User: The target is a soluble lytic murein transglycosylase-like protein from Rhodanobacter, possibly a single domain of it: MGGVLVLACLMGAPAHAQHSANECVAGAAQHYRVHPAVILAVMRQEGGRVGQVSTNRNGTYDIGPMQINSSHLSELSRYGISRAALLNDGCLNIYIGTWLLKREMVASGSLWSGIGQYHSHTPSLSIDYQWRIWRRLKQLADGR

The starting nanobody is: EVQLVESGGGLVQAGGSLRLSCVASGITFYLPFMAWYRQPPGNERDWVATIAFSSTNYADSVKGRFTVSRDNAKNTLYLQMNSLEPEDTATYYCWDFFQEIWGQGTLVTVSS

Here is the predicted structure of the unmutated complex.
């Protein structure tokens, strides 16, 4: 089951108030009022983990568990959030990714449109992403 | 409703130290993502330091002199300011990223 590997990738820091991926997801879910299964499905679909960078053809790259696109770095820098923090702090990445996801849901007025637009504002890519997330939600519901 | 109240500002000589506090009040609050900003007289509000989960970051002008920290049991954010310079004179504000709220500010004046 692919979902188990996400949890393993977030383990291993020394004992300073470290939170498991599930605790960070639960906290972000509660704070932003986004169902935790949706956050888990996005993380699973992105295949992201702490320390991961995925390059894109357009010169941007995606960072960490939620695969946050580098186009957000300028905005985030005004809050003192560095690329290194998004890469190495799994809980920060999950919270910021959930904040961005919620922002898309609010802007579009729809849970599913927001999910798609988190990935791309191009309609065909947005719709394809929604179907990919739906499949991940089914896998999570089935215990997979 | 969450409120942020800064304290600890005052007059201090150059080279001195000061610790600012920002106390959050409200229902069931964890301060996972907080920042300090400062507004020098007649200028715009500038970012100073951030503490977010396990990560900290500082503006270049304060690195090595200022330390941000947090005591979640007391719902309090701290800014330890050492080796203060006259250029550090400003009103200091704490900011909660998730609630999008500011404190009222506390004035720090650094004399030569």
């Amino acid at each position: 089951m692919g979902g188990v590997l996400v949890l393993a990738c977030l383990m291993g820091a020394p004992a300073h108030a470290q939170h498991s991926a599930n605790e960070c997801v639960a906290g972000a879910a509660q704070h932003y009022r986004v169902h935790p299964a949706v956050i888990l499905a996005v993380m699973r679909q992105e295949g992201g983990r702490v320390g991961q960078v995925s390059t894109n053809r357009n010169g941007t790259y995606d960072i960490g568990p939620m695969q946050i696109n580098s186009s957000h770095l300028s905005e985030l820098s005004r809050y003192g959030i560095s690329r290194a923090a998004l890469l190495n702090d799994g809980c920060l990445n999950i919270y910021i990714g959930t904040w961005l996801l919620k922002r898309e849901m609010v802007a579009s007025g729809s849970l599913w449109s927001g999910i798609g637009q988190y990935h791309s504002h191009t309609p065909s890519l947005s719709i394809d992403y929604q179907w990919r997330i739906w499949r991940r939600l089914k896998q999570l519901a089935d215990g997979r | 409703e969450v409120q942020l109240v800064e304290s600890g500002g005052g007059l201090v000589q150059a080279g001195g130290s000061l610790r600012l506090s920002c106390v959050a009040s409200g229902i069931t609050f964890y301060l996972p993502f907080m920042a300090w900003y400062r507004q020098p007289p007649g200028n715009e509000r500038d970012w100073v330091a951030t503490i977010a989960f396990s990560s900290t970051n500082y503006a270049d002008s304060v690195k090595g002199r200022f330390t941000v920290s947090r005591d979640n049991a007391k719902n309090t954010l701290y800014l330890q300011m050492n080796s203060l310079e006259p250029e550090d004179t400003a009103t200091y504000y704490c900011w909660d990223f998730f609630q999008e709220i500011w404190g009222q500010g506390t004035l720090v004046t650094v004399s030569s």

How does it sit?

Expert: Every structure and outcome here is computed, so whatever is said about binding is prediction rather than measurement. Numbering is sequential along each chain, not an antibody scheme.

In CDR2, binder Phe53 lies against the target's helical Cys91, Leu92 and Tyr95, while Ser54 and Ser55 hydrogen-bond to the target's loop residue Asp89. Binder Tyr37, Thr50 and Asn57 bond to the target backbone from Arg78 to Gly80. In CDR3, Phe97 meets target Tyr79, Ile96 and Trp99, and Phe98 meets target His31, Tyr32 and Tyr95.

User: What does F33L do, in CDR1?

Expert: It gives a large predicted gain and becomes the parent sequence. Leucine keeps phenylalanine's hydrophobic contacts with target Ile81 and Leu92, and the backbone of binder Phe53 gains a hydrogen bond to target Asp89. The smaller side chain may let CDR2 settle closer.

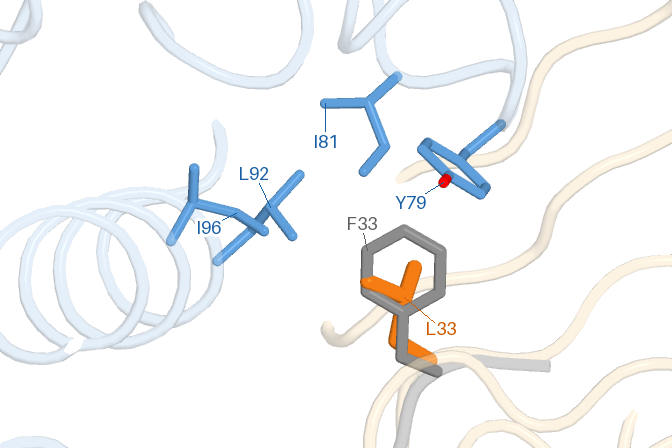
F33L beside target Ile81 and Leu92, with the old side chain gray, the new one orange and target residues blue. Throughout, dashed lines are the polar contacts of just the one model drawn; only those that persist from model to model count as bonds in the text.

User: And T50R/S54A/F97Y/F98S?

Expert: This variant ranks far lower, with no reliable placement on the target. Alanine lacks the hydroxyl that binder Ser54 offered target Asp89, and serine strips the ring from position 98. Either could matter, but no replacement is isolated.

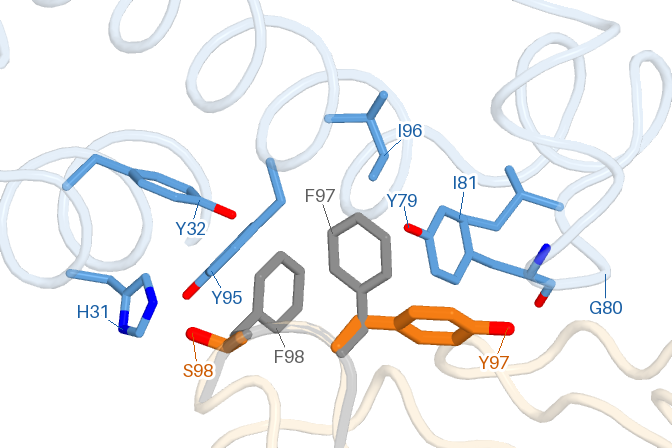
F97Y/F98S overlaid on the parent's pose, near target His31, Tyr79 and Tyr95.

User: What about T28I/P32K/A52T/F98L?

Expert: It ranks higher, and all four replacements enter the parent sequence. In CDR2, Thr52 adds a hydrogen bond to target Asp89, though binder Ser55 loses its bonds there. Binder Leu98 preserves phenylalanine's contacts, Lys32 grazes target Tyr95, and position 28 still makes no steady contact. The new bond may help, but the credit cannot be divided.

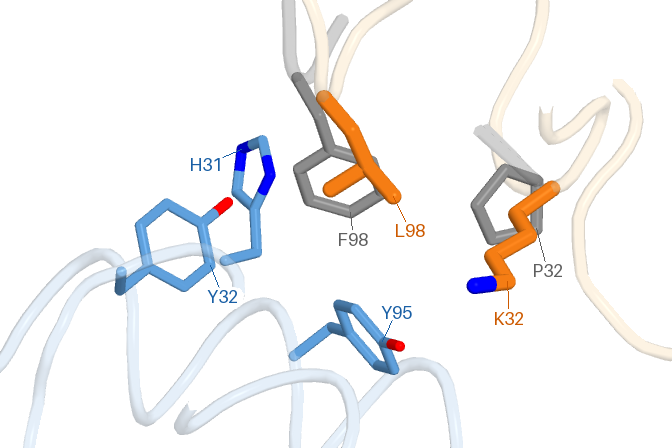
F98L and P32K with target His31, Tyr32 and Tyr95.

User: How does L98V fare?

Expert: The result is a predicted loss, so leucine stays. Valine still meets target His31 and Tyr95, but gives up Tyr32 and the backbone hydrogen bond to His31. It is probably too short to span this patch.

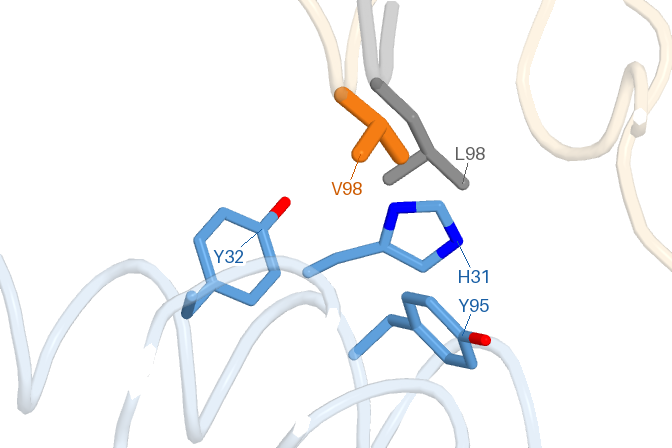
L98V beside target His31, Tyr32 and Tyr95.

User: And N57Q, in CDR2?

Expert: It ranks far lower. Binder Asn57 hydrogen-bonds to the backbone of target Gly80, whereas glutamine only brushes Gly80 and Ser82. The extra methylene likely carries the amide out of position.

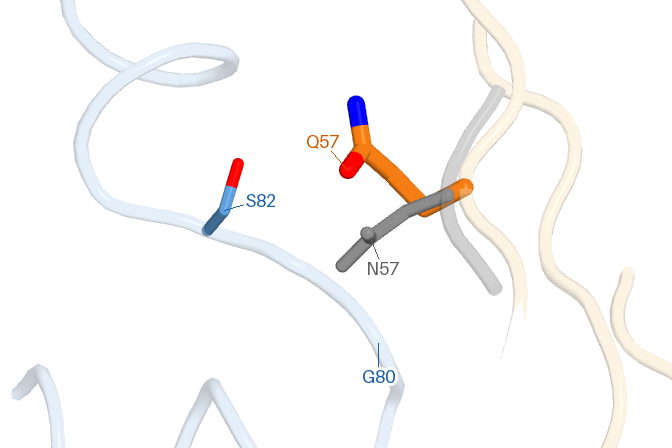
N57Q near target Gly80 and Ser82.

User: What happens with F53S/S55Y?

Expert: A large predicted loss follows, and the binding arrangement becomes uncertain. Serine removes the ring covering target Cys91, Leu92 and Tyr95, while tyrosine adds bulk beside target Ala85 and Asp89. Either might be responsible.

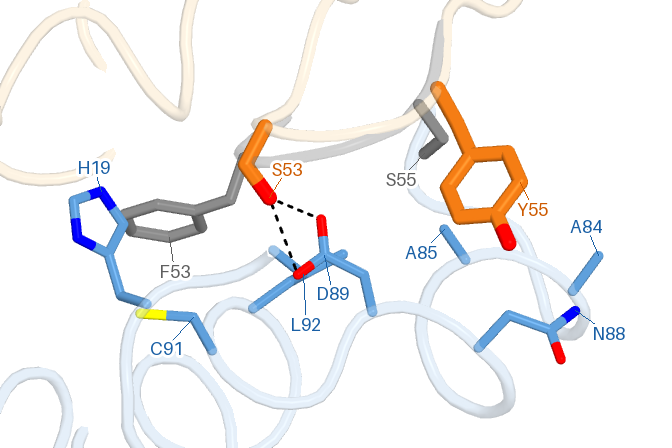
F53S/S55Y near target Ala85, Asp89, Cys91 and Leu92.

User: How about K32L/Q99H?

Expert: The variant ranks below the parent sequence. Like lysine, binder Leu32 only skims target Tyr95, now His19 too. Binder His99 rests more fully on target His31 than glutamine did, and binder Leu33 gains contact with target Ile81. These contacts do not explain the drop.

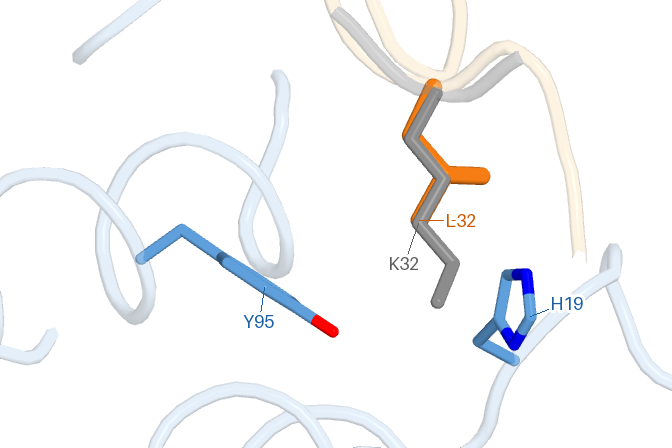
K32L near target His19 and Tyr95.

User: And A35P/F53Y/S54M/S55A?

Expert: This ranks far lower, and the model cannot place it dependably. Two binder hydroxyls beside target Asp89 disappear, the ring at 53 gains one, and proline may distort the strand near target Tyr79. Their effects are not separable here.

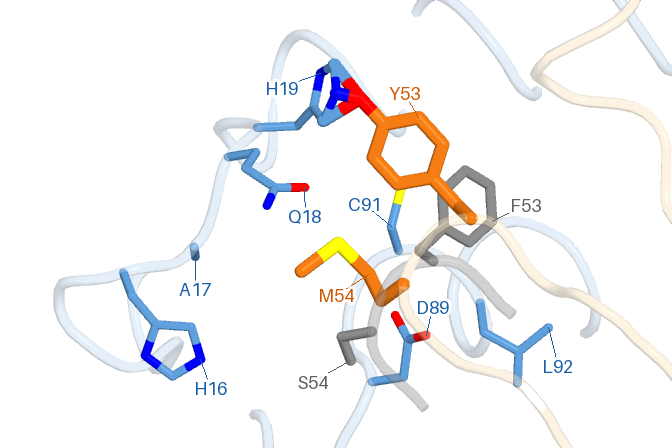
F53Y/S54M near target His19, Asp89, Cys91 and Leu92.

User: What does S55D/T56K/F97I/L98W give?

Expert: It gives a large predicted loss, without a trustworthy pose. Binder Asp55 could repel target Asp89, and both CDR3 replacements reshape hydrophobic contacts, although the cause remains open. Binder Thr56 had no steady contact to lose.

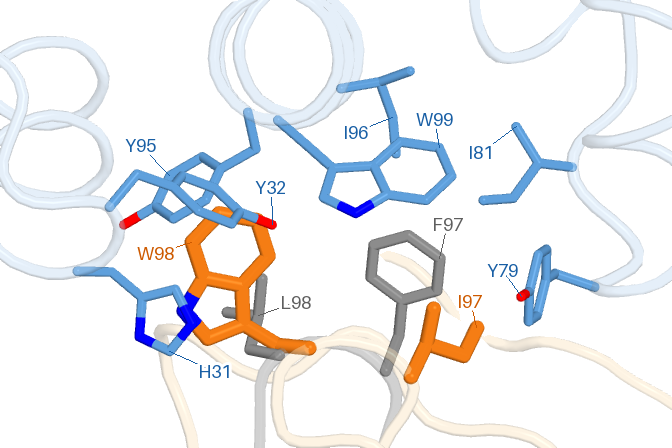
L98W/F97I overlaid on the parent's pose, near target His31, Tyr79, Tyr95 and Trp99.

User: What about F53Y alone?

Expert: It ranks far lower, and no convincing complex emerges. Binder Phe53 sits against target His19, Cys91, Leu92 and Tyr95. Tyrosine adds only a hydroxyl, which suggests the site has no room or bonding partner for one.

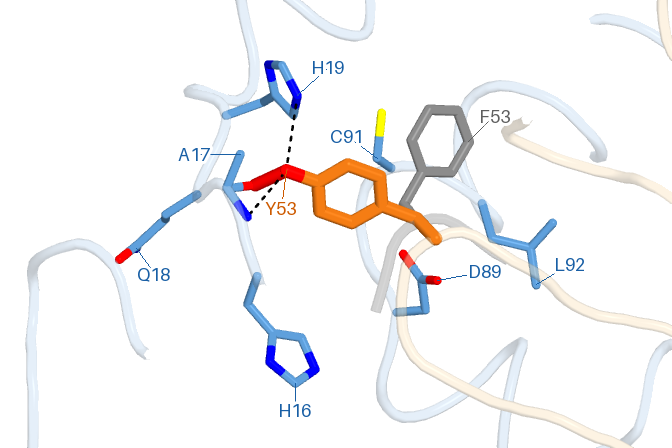
F53Y near target His19, Cys91 and Leu92.

User: And I51K/F53L/S54K/F97V?

Expert: The predicted loss is large, with the pose unresolved. The binder gives up its rings at 53 and 97 and the serine hydroxyl facing target Asp89, and gains a charge at 51, which had no steady contact. No single cause can be picked out.

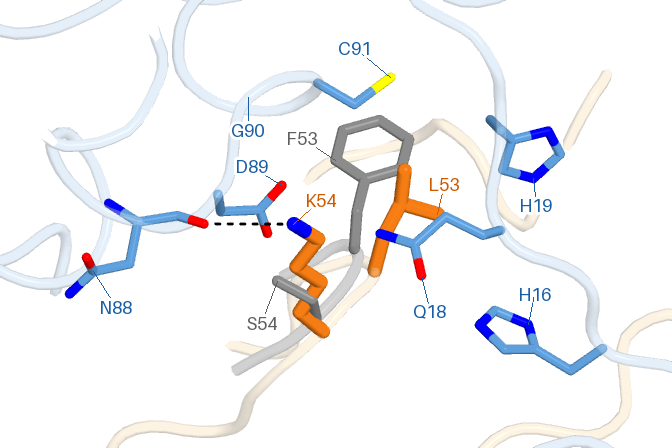
F53L/S54K near target His19, Asp89 and Cys91.

User: How does F53L do by itself?

Expert: It ranks far below the parent sequence and has no dependable placement. Leucine is hydrophobic too, so the surface around target Cys91, Leu92 and Tyr95 seems to need phenylalanine's broad, flat shape.

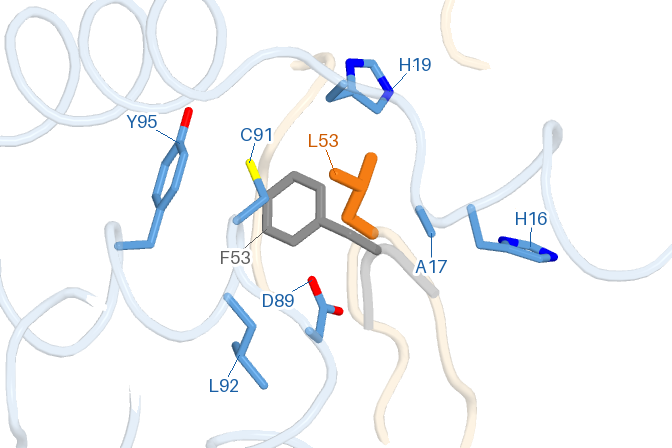
F53L beside target Cys91, Leu92 and Tyr95.

User: What about F29D/T52S?

Expert: This is a predicted gain, and both replacements join the parent sequence. Binder Ser52 keeps threonine's bond to target Asp89 and its contact with Leu92, while binder Ser55 regains a bond to that aspartate. Dropping the methyl may ease the loop's fit. Position 29 has no steady contact before or after, but could still contribute.

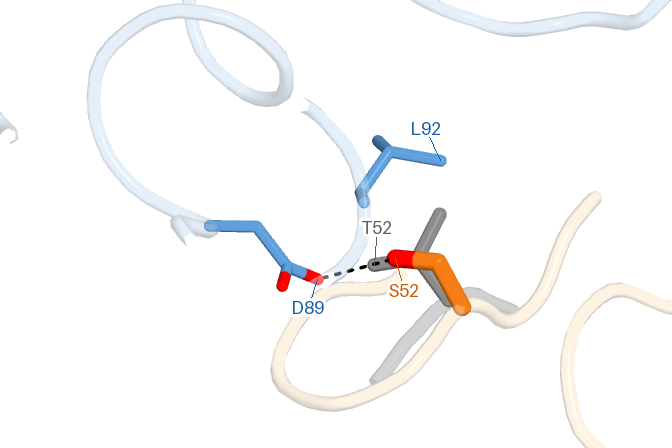
T52S beside target Asp89 and Leu92.

User: And Y30H/F97Y?

Expert: It ranks lower. Binder Tyr97 bonds to the backbone of target Tyr79 but loses phenylalanine's contacts with target Ile96 and Trp99. Binder Thr50 shifts its bond from target Tyr79 to Gly80, and binder Tyr37 and Lys32 lose their contacts. The hydroxyl may disturb this region, though binder His30 also gives up light contacts with target Ala15 and His19.

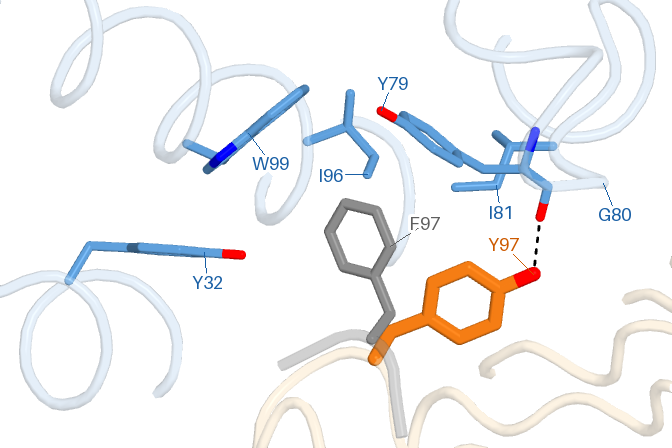
F97Y among target Tyr79, Ile81, Ile96 and Trp99.

User: What comes of Y30G/S55T?

Expert: It ranks about level, and the parent sequence stays. Glycine drops binder Tyr30's faint contacts. Binder Thr55 keeps the bond to target Asp89, adds a backbone bond to it and nestles against target Ala85. Both replacements may be neutral, or they may cancel.

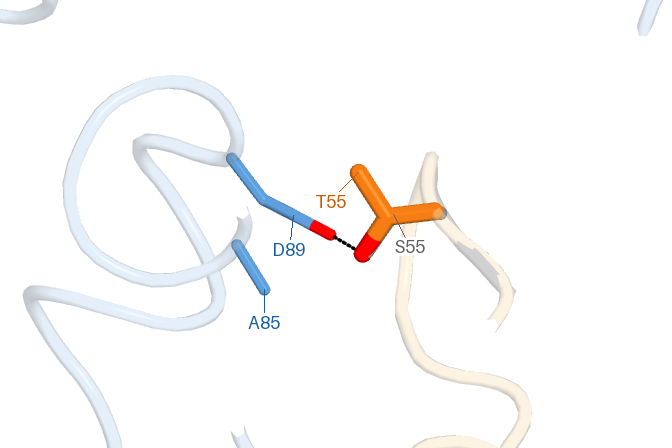
S55T beside target Ala85 and Asp89.

User: How about Y30R/F53N/N57H/L98A?

Expert: A large predicted loss results, with no credible pose. The variant alters binder positions 53, 57 and 98, each sensitive to single replacements, so several lost interactions probably add up.

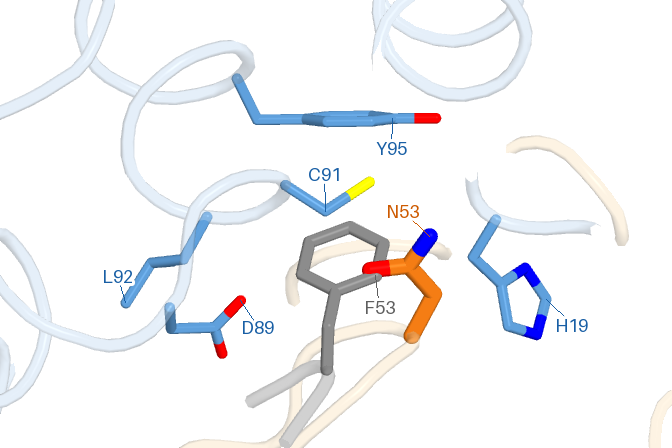
F53N near target Cys91, Leu92 and Tyr95.

User: And F53R/F97W?

Expert: It ranks far lower, and its placement is uncertain. Arginine brings charge to the nonpolar site at target Leu92, and tryptophan may crowd target Tyr79, Ile96 and Trp99. Position 53 could account for the loss, so tryptophan cannot be judged separately.

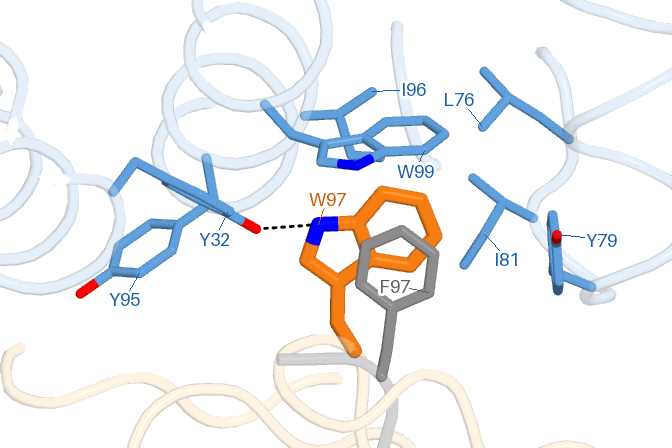
F97W near target Tyr79, Ile96 and Trp99.

User: Which design ranks highest overall?

Expert: The one carrying T28I/F29D/P32K/F33L/A52S/F98L, which ranks far above the start and has a confidently predicted interface: EVQLVESGGGLVQAGGSLRLSCVASGIIDYLKLMAWYRQPPGNERDWVATISFSSTNYADSVKGRFTVSRDNAKNTLYLQMNSLEPEDTATYYCWDFLQEIWGQGTLVTVSS

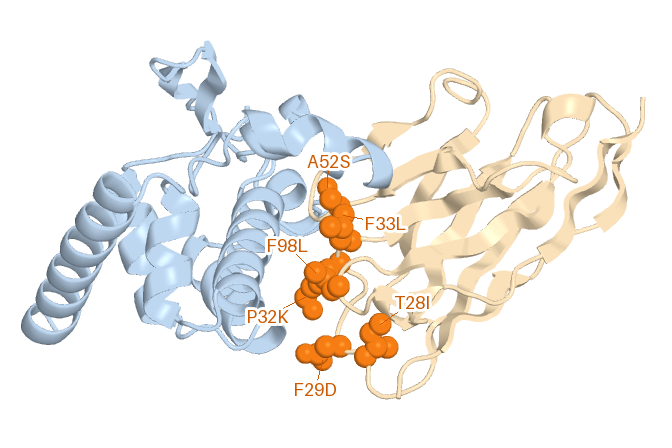
The final complex, with the target pale blue, the binder pale orange and side chains that differ from the start as orange spheres.

User: What does this target want from a binder?

Expert: The predictions favor hydrophobic anchors with precisely placed polar bonds around them. On the binder, that means Phe53 against target Cys91, Leu92 and Tyr95, the compact Leu33 beside target Leu92, and a side chain with leucine's reach at 98 across target His31, Tyr32 and Tyr95. Phenylalanine also looks preferable at binder position 97, against target Tyr79, Ile96 and Trp99, although it never changes alone.

Small hydroxyl side chains at binder positions 52, 54 and 55 suit target Asp89. Binder Tyr37, Thr50 and Asn57 hold the target backbone from Arg78 to Gly80.

The predictions most clearly disfavor replacing binder Phe53, even with tyrosine or leucine, lengthening Asn57, and shortening Leu98. Bulk or charge at 54 and 55 also looks risky, though that evidence comes only from combined replacements.